Student: The target is the ferric uptake regulation protein from a Planctomycetota bacterium.

Target sequence: MSEDMDTRTKAKTIEQALRNRGVRWTGQRQAIIEALVNTEEHLTAEELLHASRAIDESVSAPTVYRTLNLLVEAGMVSKRVFQGDSACYELLLGKGHHHHLIDVESGNIIEFTNEQLDELLDEFAAEKGYRIACHKVELFAVPINKPAPSDKPTAKPKKR

Starting minibinder: QFSAEKILELMREFFEERFGSTELFDAIVKNITGSTLDSLVDSFILFMLENGDYYEDYGFSIDFDDDDALNDFYNDFKNYLRRRLQ

Co-folded model of the target and the binder:
Amino acid sequence: MSEDMDTRTKAKTIEQALRNRGVRWTGQRQAIIEALVNTEEHLTAEELLHASRAIDESVSAPTVYRTLNLLVEAGMVSKRVFQGDSACYELLLGKGHHHHLIDVESGNIIEFTNEQLDELLDEFAAEKGYRIACHKVELFAVPINKPAPSDKPTAKPKKR
Amino acid sequence: QFSAEKILELMREFFEERFGSTELFDAIVKNITGSTLDSLVDSFILFMLENGDYYEDYGFSIDFDDDDALNDFYNDFKNYLRRRLQ
Repeated sequence: MSEDMDTRTKAKTIEQALRNRGVRWTGQRQAIIEALVNTEEHLTAEELLHASRAIDESVSAPTVYRTLNLLVEAGMVSKRVFQGDSACYELLLGKGHHHHLIDVESGNIIEFTNEQLDELLDEFAAEKGYRIACHKVELFAVPINKPAPSDKPTAKPKKR
Repeated sequence: QFSAEKILELMREFFEERFGSTELFDAIVKNITGSTLDSLVDSFILFMLENGDYYEDYGFSIDFDDDDALNDFYNDFKNYLRRRLQ
């Protein structure tokens, strides 16, 4: 079973991880992290910006982007782009295990959970002497049978 | 308050004046939302930053790894719009 972490513990874990990576800790970043850990679901950068500004009015859009990007690079936040929409972000720390099956031809994304998969990952980490703090599983796949084609792809990203 | 259409027009003019081209603006504008100055600018900036690879193709010269340069650009953009809407 995955461990359940409260929001204060999540926020402190994130702060420590970013400080250890040499990130300058600011009041704006503190507000962004507080807003992020209090969110149970995916959110866009705009939604995070609005939630952060409820805590600290001075939070700027660039700071939200930079903080999210740092967290994605640190493996603590996942970034996904749905067809025709802004990127969605999800905090991985202490969450239930939301996995993605991504159709590389259409860009369609199927979210799924799988308790047996999560247990296998936990067992592997434990054999190496680790407890998983968070993880992300993405499966890039093609249909076995031809599905209905998706509409045009959105702007062409270079993935990160 | 001014219409979203007027604000978008001024945003486009900012790119023409500042960078000599509206191609980046025109590529992004179809993906943003909002109806006020702040929401339109925030939506535009966040989408632009999230799709940073486009900037290499359009010759955009702002160093988005430099937090101060990025915040200066953001504030210049908003200040330009505020002055034009006065």

Tutor: Every verdict on binding here comes from assessing a predicted interface, so structures and outcomes alike are computed rather than measured.

Student: The binder's L49 rests against target Y65 and makes a backbone hydrogen bond with it. Does L49M confer improved recognition of the target?

Tutor: No, predicted recognition worsens, so the starting design remains our template, the best so far. Methionine keeps both contacts, and it and binder I45 now reach target P62. These contacts don't explain the decline.

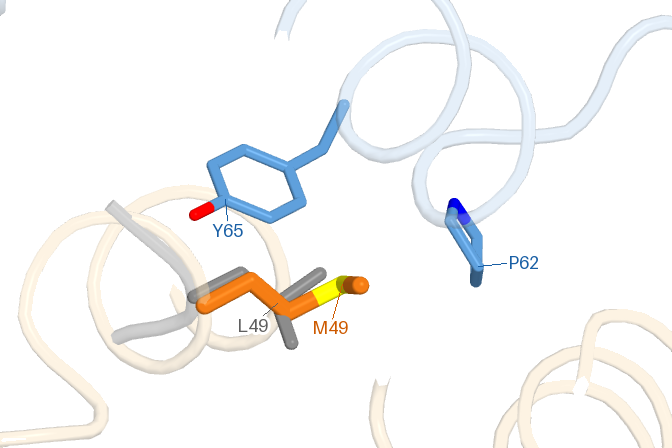
L49M beside target P62 and Y65, with the old side chain gray, the new one orange and target residues blue. These views use one predicted model apiece and draw its polar contacts as dashes; the text goes by what most predictions agree on, which may be fewer bonds.

Student: Binder L70 lies against target P62 and R66. Changing it along with L49, is binding tighter or looser after L49I/L70I?

Tutor: Far looser, by prediction, with no reliable placement of the binder. Isoleucine branches close to the backbone and may fit these helical sites poorly, but either mutation could be responsible.

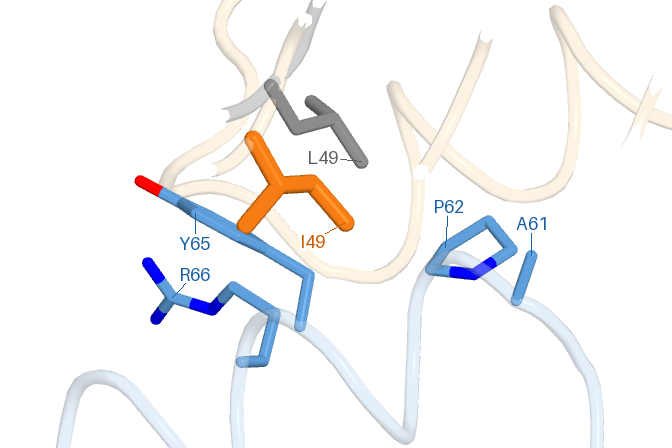
L49I laid onto the template's pose, with target A61, P62, Y65 and R66.

Student: Binder D42 touches target L49 and A61 and forms a salt bridge with R53. Binder E50 contacts target Y65 and hydrogen-bonds to Y89. Is binding worse or better with D42E/E50L?

Tutor: Much worse in the model, which finds no convincing complex. Lengthening one acid might disturb its salt bridge, while replacing the other removes a hydrogen-bonding group. Their effects can't be separated here.

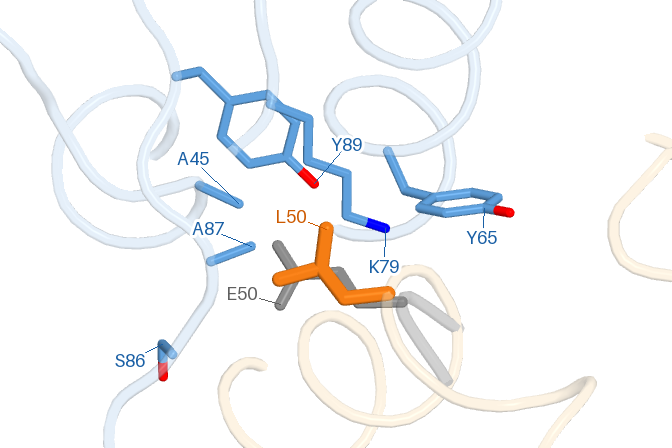
E50L overlaid on the template's pose, near target A45, Y65 and Y89.

Student: Binder E56 has no steady partner on the target, whereas L70 has P62 and R66. Does E56D/L70M improve recognition?

Tutor: No; predicted recognition is essentially unaffected, and the template stays. M70 only grazes target P62, while binder D67 gains packing against target R66, which may compensate.

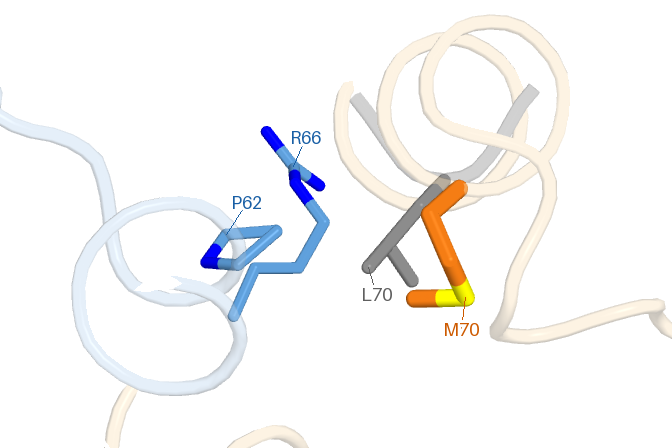
L70M with target P62 and R66.

Student: Back to binder L49, on target Y65. Tighter or looser binding after L49F?

Tutor: Tighter, as modelled, and this mutant becomes the template. F49 loses the backbone hydrogen bond but covers target P62 as well as Y65, surfaces that plausibly suit an aromatic ring. Elsewhere, binder L70 reaches target Y65 and binder K78 no longer sits near the like-charged target R53, though binder D65 now lies near target E73.

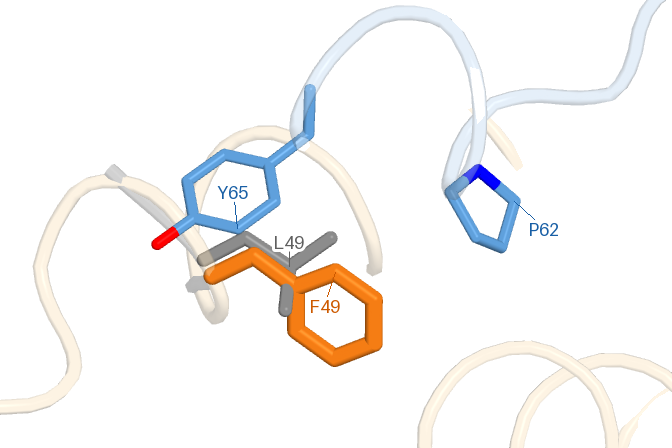
L49F with target P62 and Y65.

Student: With F49 now against target P62 and Y65, is binding worse or better with F49D?

Tutor: Far worse, the prediction says, and it gives no trustworthy pose. Aspartate would put a charge where the ring sits, probably giving up water without finding a partner.

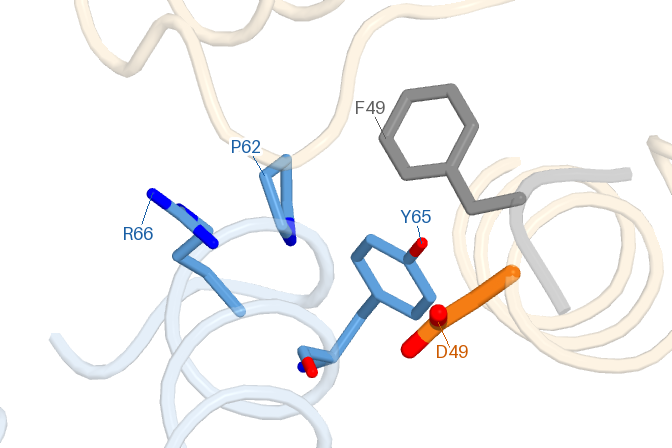
F49D laid onto the template's pose, with target P62, Y65 and R66.

Student: Binder D42 pairs with target R53. Does D42L confer improved recognition?

Tutor: No, computed recognition worsens sharply, leaving the binder's position uncertain. Leucine might suit the neighboring target L49 and A61, but it cannot form a salt bridge, which suggests that the charge pairing matters.

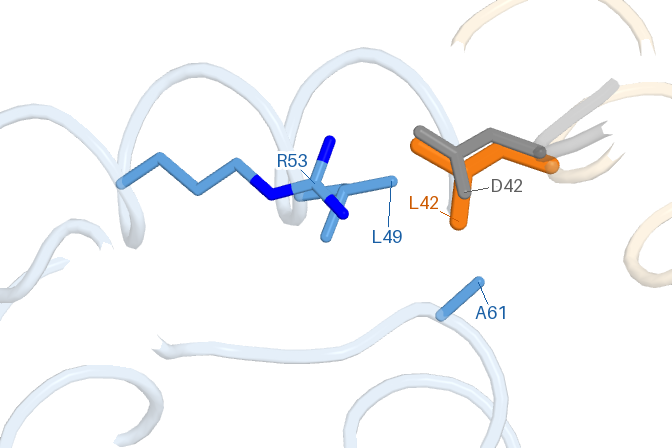
D42L overlaid on the template's pose, with target L49, R53 and A61.

Student: Binder F47 leans on D85 in a target loop. Tighter or looser after F47Y?

Tutor: Neither, really, in the prediction, so the template keeps F47. Tyrosine makes no lasting target contact, which implies that touching D85 contributes little.

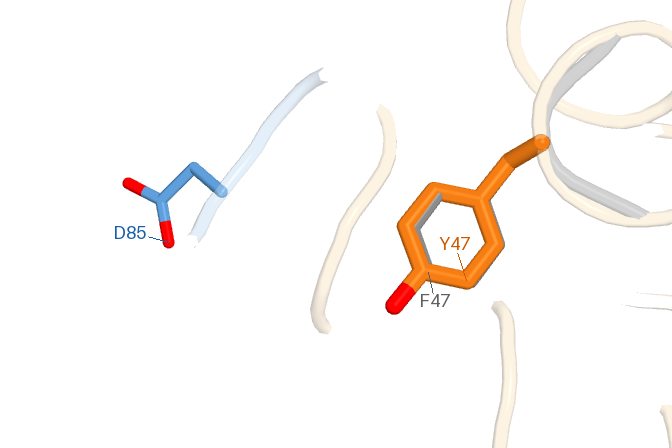
F47Y with target D85.

Student: Binder I45 touches target P62, while E50 lies on target Y65 and hydrogen-bonds to Y89. Is binding worse or better with I45V/E50F?

Tutor: It is predicted to be worse. V45 just brushes target A61, while F50 contacts target A45, Y65, L68 and Y89. That broader packing apparently fails to repay the lost hydrogen bond, the lost P62 contact, or both.

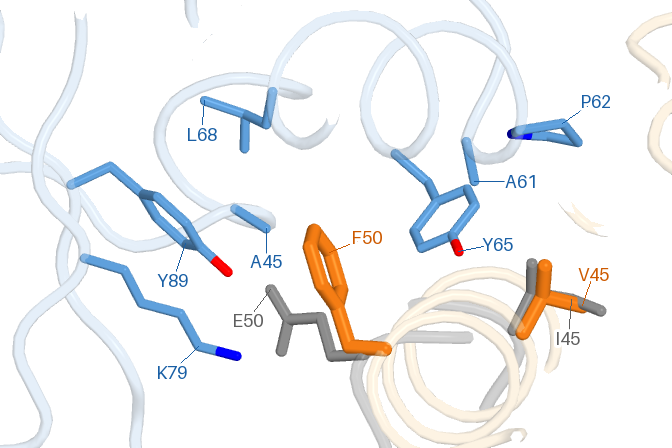
I45V/E50F with target A45, A61, P62, Y65, L68 and Y89.

Student: F64, in a binder loop, only skims target Y65 and R66. Does F64K improve recognition?

Tutor: No, modelled recognition is far worse, with no dependable pose. Such faint contacts don't explain so large a loss. Perhaps phenylalanine supports the binder's own loop in a way lysine cannot.

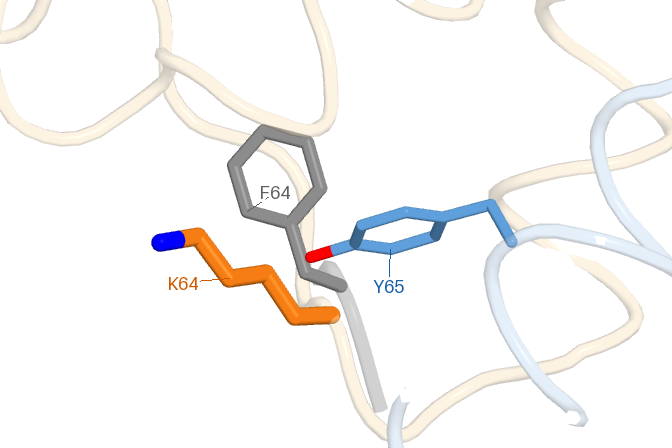
F64K with target Y65.

Student: Take binder E50 alone, with its hold on target Y65 and Y89. Tighter or looser after E50H?

Tutor: Much looser, as computed. Histidine instead contacts target K79 and A87, hydrogen-bonding to K79 and the A87 backbone. These new bonds seem a poor exchange for glutamate's contacts with the two tyrosines.

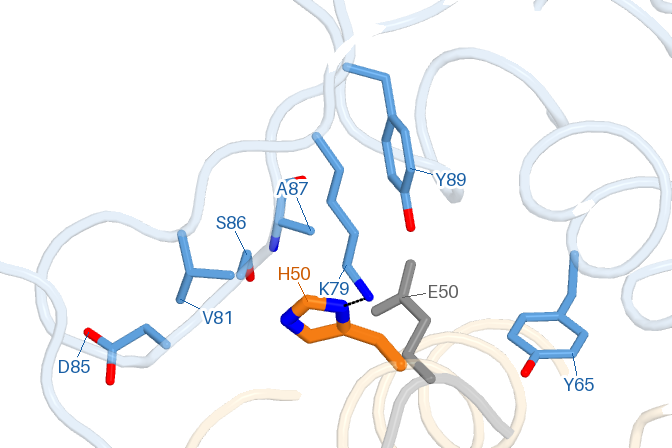
E50H with target Y65, K79, A87 and Y89.

Student: The template still has I45 on target P62 and E50 on those tyrosines. Is binding worse or better with I45V/E50R?

Tutor: Worse, by prediction. V45 again grazes target A61, and R50 makes only glancing contact with target Y65, K79, A87 and Y89. Losing the Y89 hydrogen bond and placing a positive charge near K79 could hurt, though valine may share the blame.

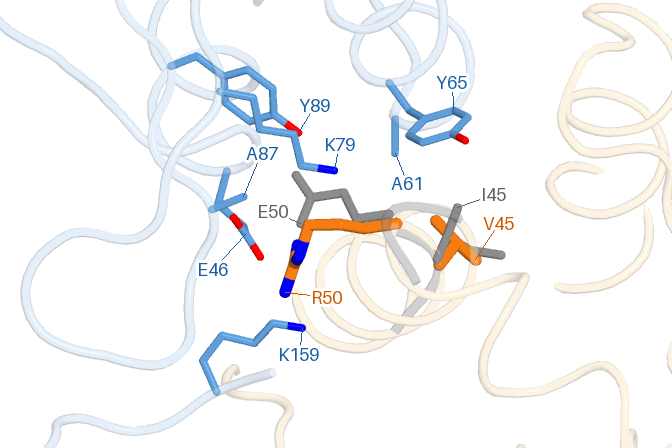
I45V/E50R with target A61, Y65, K79, A87 and Y89.

Student: Binder D65 holds target R66 through a salt bridge and a backbone hydrogen bond. Binder N71 hydrogen-bonds to target S60 and touches P62. Does D65N/N71S improve recognition?

Tutor: No, recognition is expected to worsen. N65 still hydrogen-bonds to R66 and avoids the like charge of target E73, but the salt bridge is gone. S71 loses S60 and scarcely reaches P62. Either loss could account for the result.

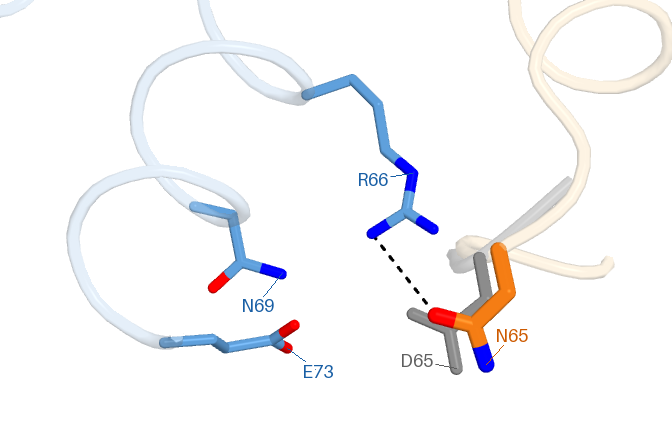
D65N with target R66, N69 and E73.

Student: Binder F49 covers target P62 and Y65, and F64 skims Y65 and R66. Tighter or looser after F49S/F64R?

Tutor: Looser in the model. Both new residues touch Y65, but serine misses P62, a plausible cost of shrinking the side chain. The contacts leave unclear why this pair does less harm than F64K alone.

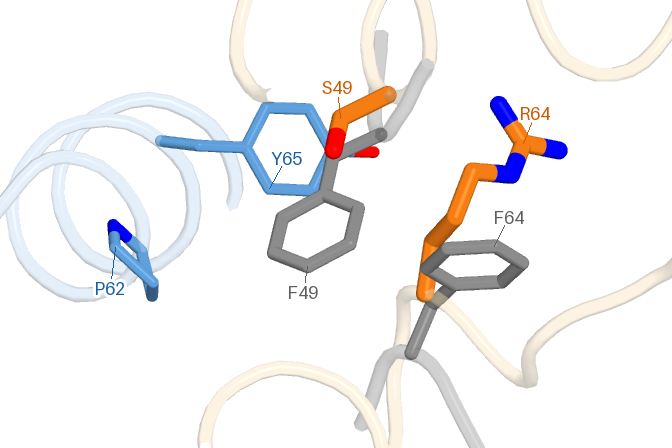
F49S/F64R with target P62 and Y65.

Student: Binder L46 nestles against target A45, E46 and A61. Is binding worse or better with L46V?

Tutor: Predicted binding is far worse, and no credible complex emerges. Valine is hydrophobic too, but it is shorter and less comfortable in a helix, so leucine's reach and shape probably matter.

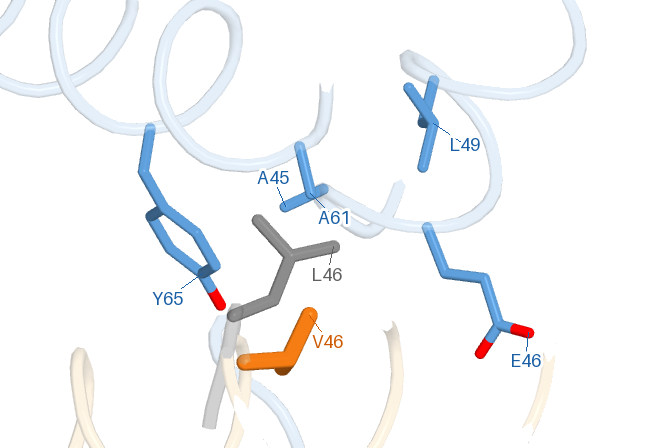
L46V laid onto the template's pose, with target A45, E46 and A61.

Student: Binder F49 sits on target P62 and Y65, and D65 pairs with target R66. Does F49L/D65E confer improved recognition?

Tutor: No; computed recognition is about the same, so neither mutation is kept. Leucine regains its backbone hydrogen bond to Y65 but loses P62, and binder L70 leaves Y65. E65 keeps the backbone bond to R66 without the salt bridge. A new salt bridge between binder D68 and target R24 may offset these losses.

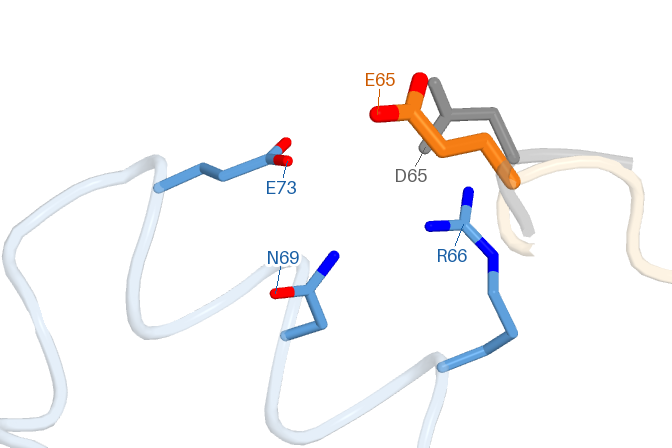
D65E with target R66, N69 and E73.

Student: D67, in the binder's fourth helix, forms salt bridges with target R29 and R66. Tighter or looser after D67E?

Tutor: Tighter, by prediction, so E67 joins F49 in the template. It keeps the R29 salt bridge, trades the one with R66 for packing, and both touches and hydrogen-bonds to target T63. The extra carbon seems to bring a new partner within reach while preserving the charge.

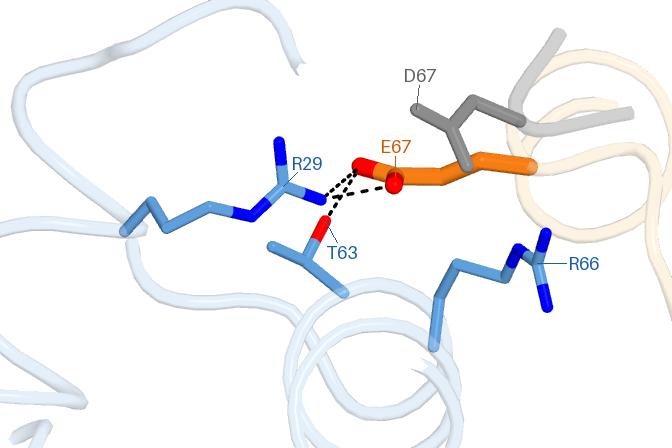
D67E with target R29, T63 and R66.

Student: Binder D57 makes no steady target contact, and F64 still only brushes target Y65 and R66. Is binding worse or better with D57G/F64L?

Tutor: Better, as modelled, and both mutations are kept. G57 has no steady contact either, while L64 settles against Y65. Leucine may fit that ring more closely, or glycine may ease the turn out of the third helix; neither can be credited alone.

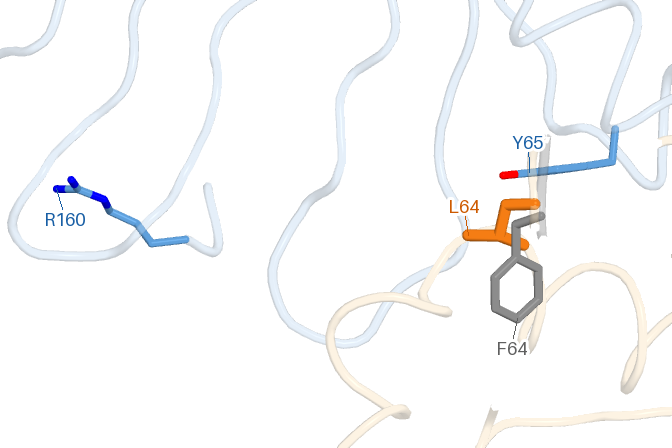
F64L with target Y65 and R160.

Student: Which design is best overall?

Tutor: The one carrying L49F/D57G/F64L/D67E. Its interface is confidently modelled, and its predicted binding is far better than the starting design's.

Final sequence: QFSAEKILELMREFFEERFGSTELFDAIVKNITGSTLDSLVDSFILFMFENGDYYEGYGFSIDLDDEDALNDFYNDFKNYLRRRLQ

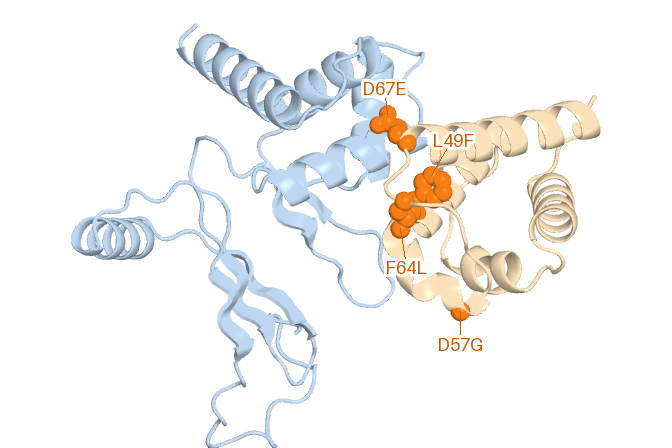
The whole final complex, with the target pale blue, the binder pale orange and side chains that differ from the start as orange spheres.

Student: What does this target want from a binder?

Tutor: The predictions favor a well-fitted hydrophobic center over target A61, P62 and Y65. The binder's third helix supplies I45, L46 and F49, with leucine strongly preferred to valine at 46. Phenylalanine does best among the single mutations at 49, although leucine paired with E65 keeps pace. The loop adds a nonpolar residue at 64, and the fourth helix adds L70 and Y74, the latter never varied.

Around that center, they favor polar groups of the proper reach: binder aspartate at 42 for target R53, glutamate at 50 for target Y89, and glutamate at 67 for target R29 and T63. An acid at binder 65 facing target R66 and asparagine at 71 facing target S60 also look useful, though that evidence comes from paired mutations.

They argue against aspartate at binder 49, lysine at 64, isoleucines at both 49 and 70, and giving up the acids at 42 or 50, even where a replacement touches more of the target.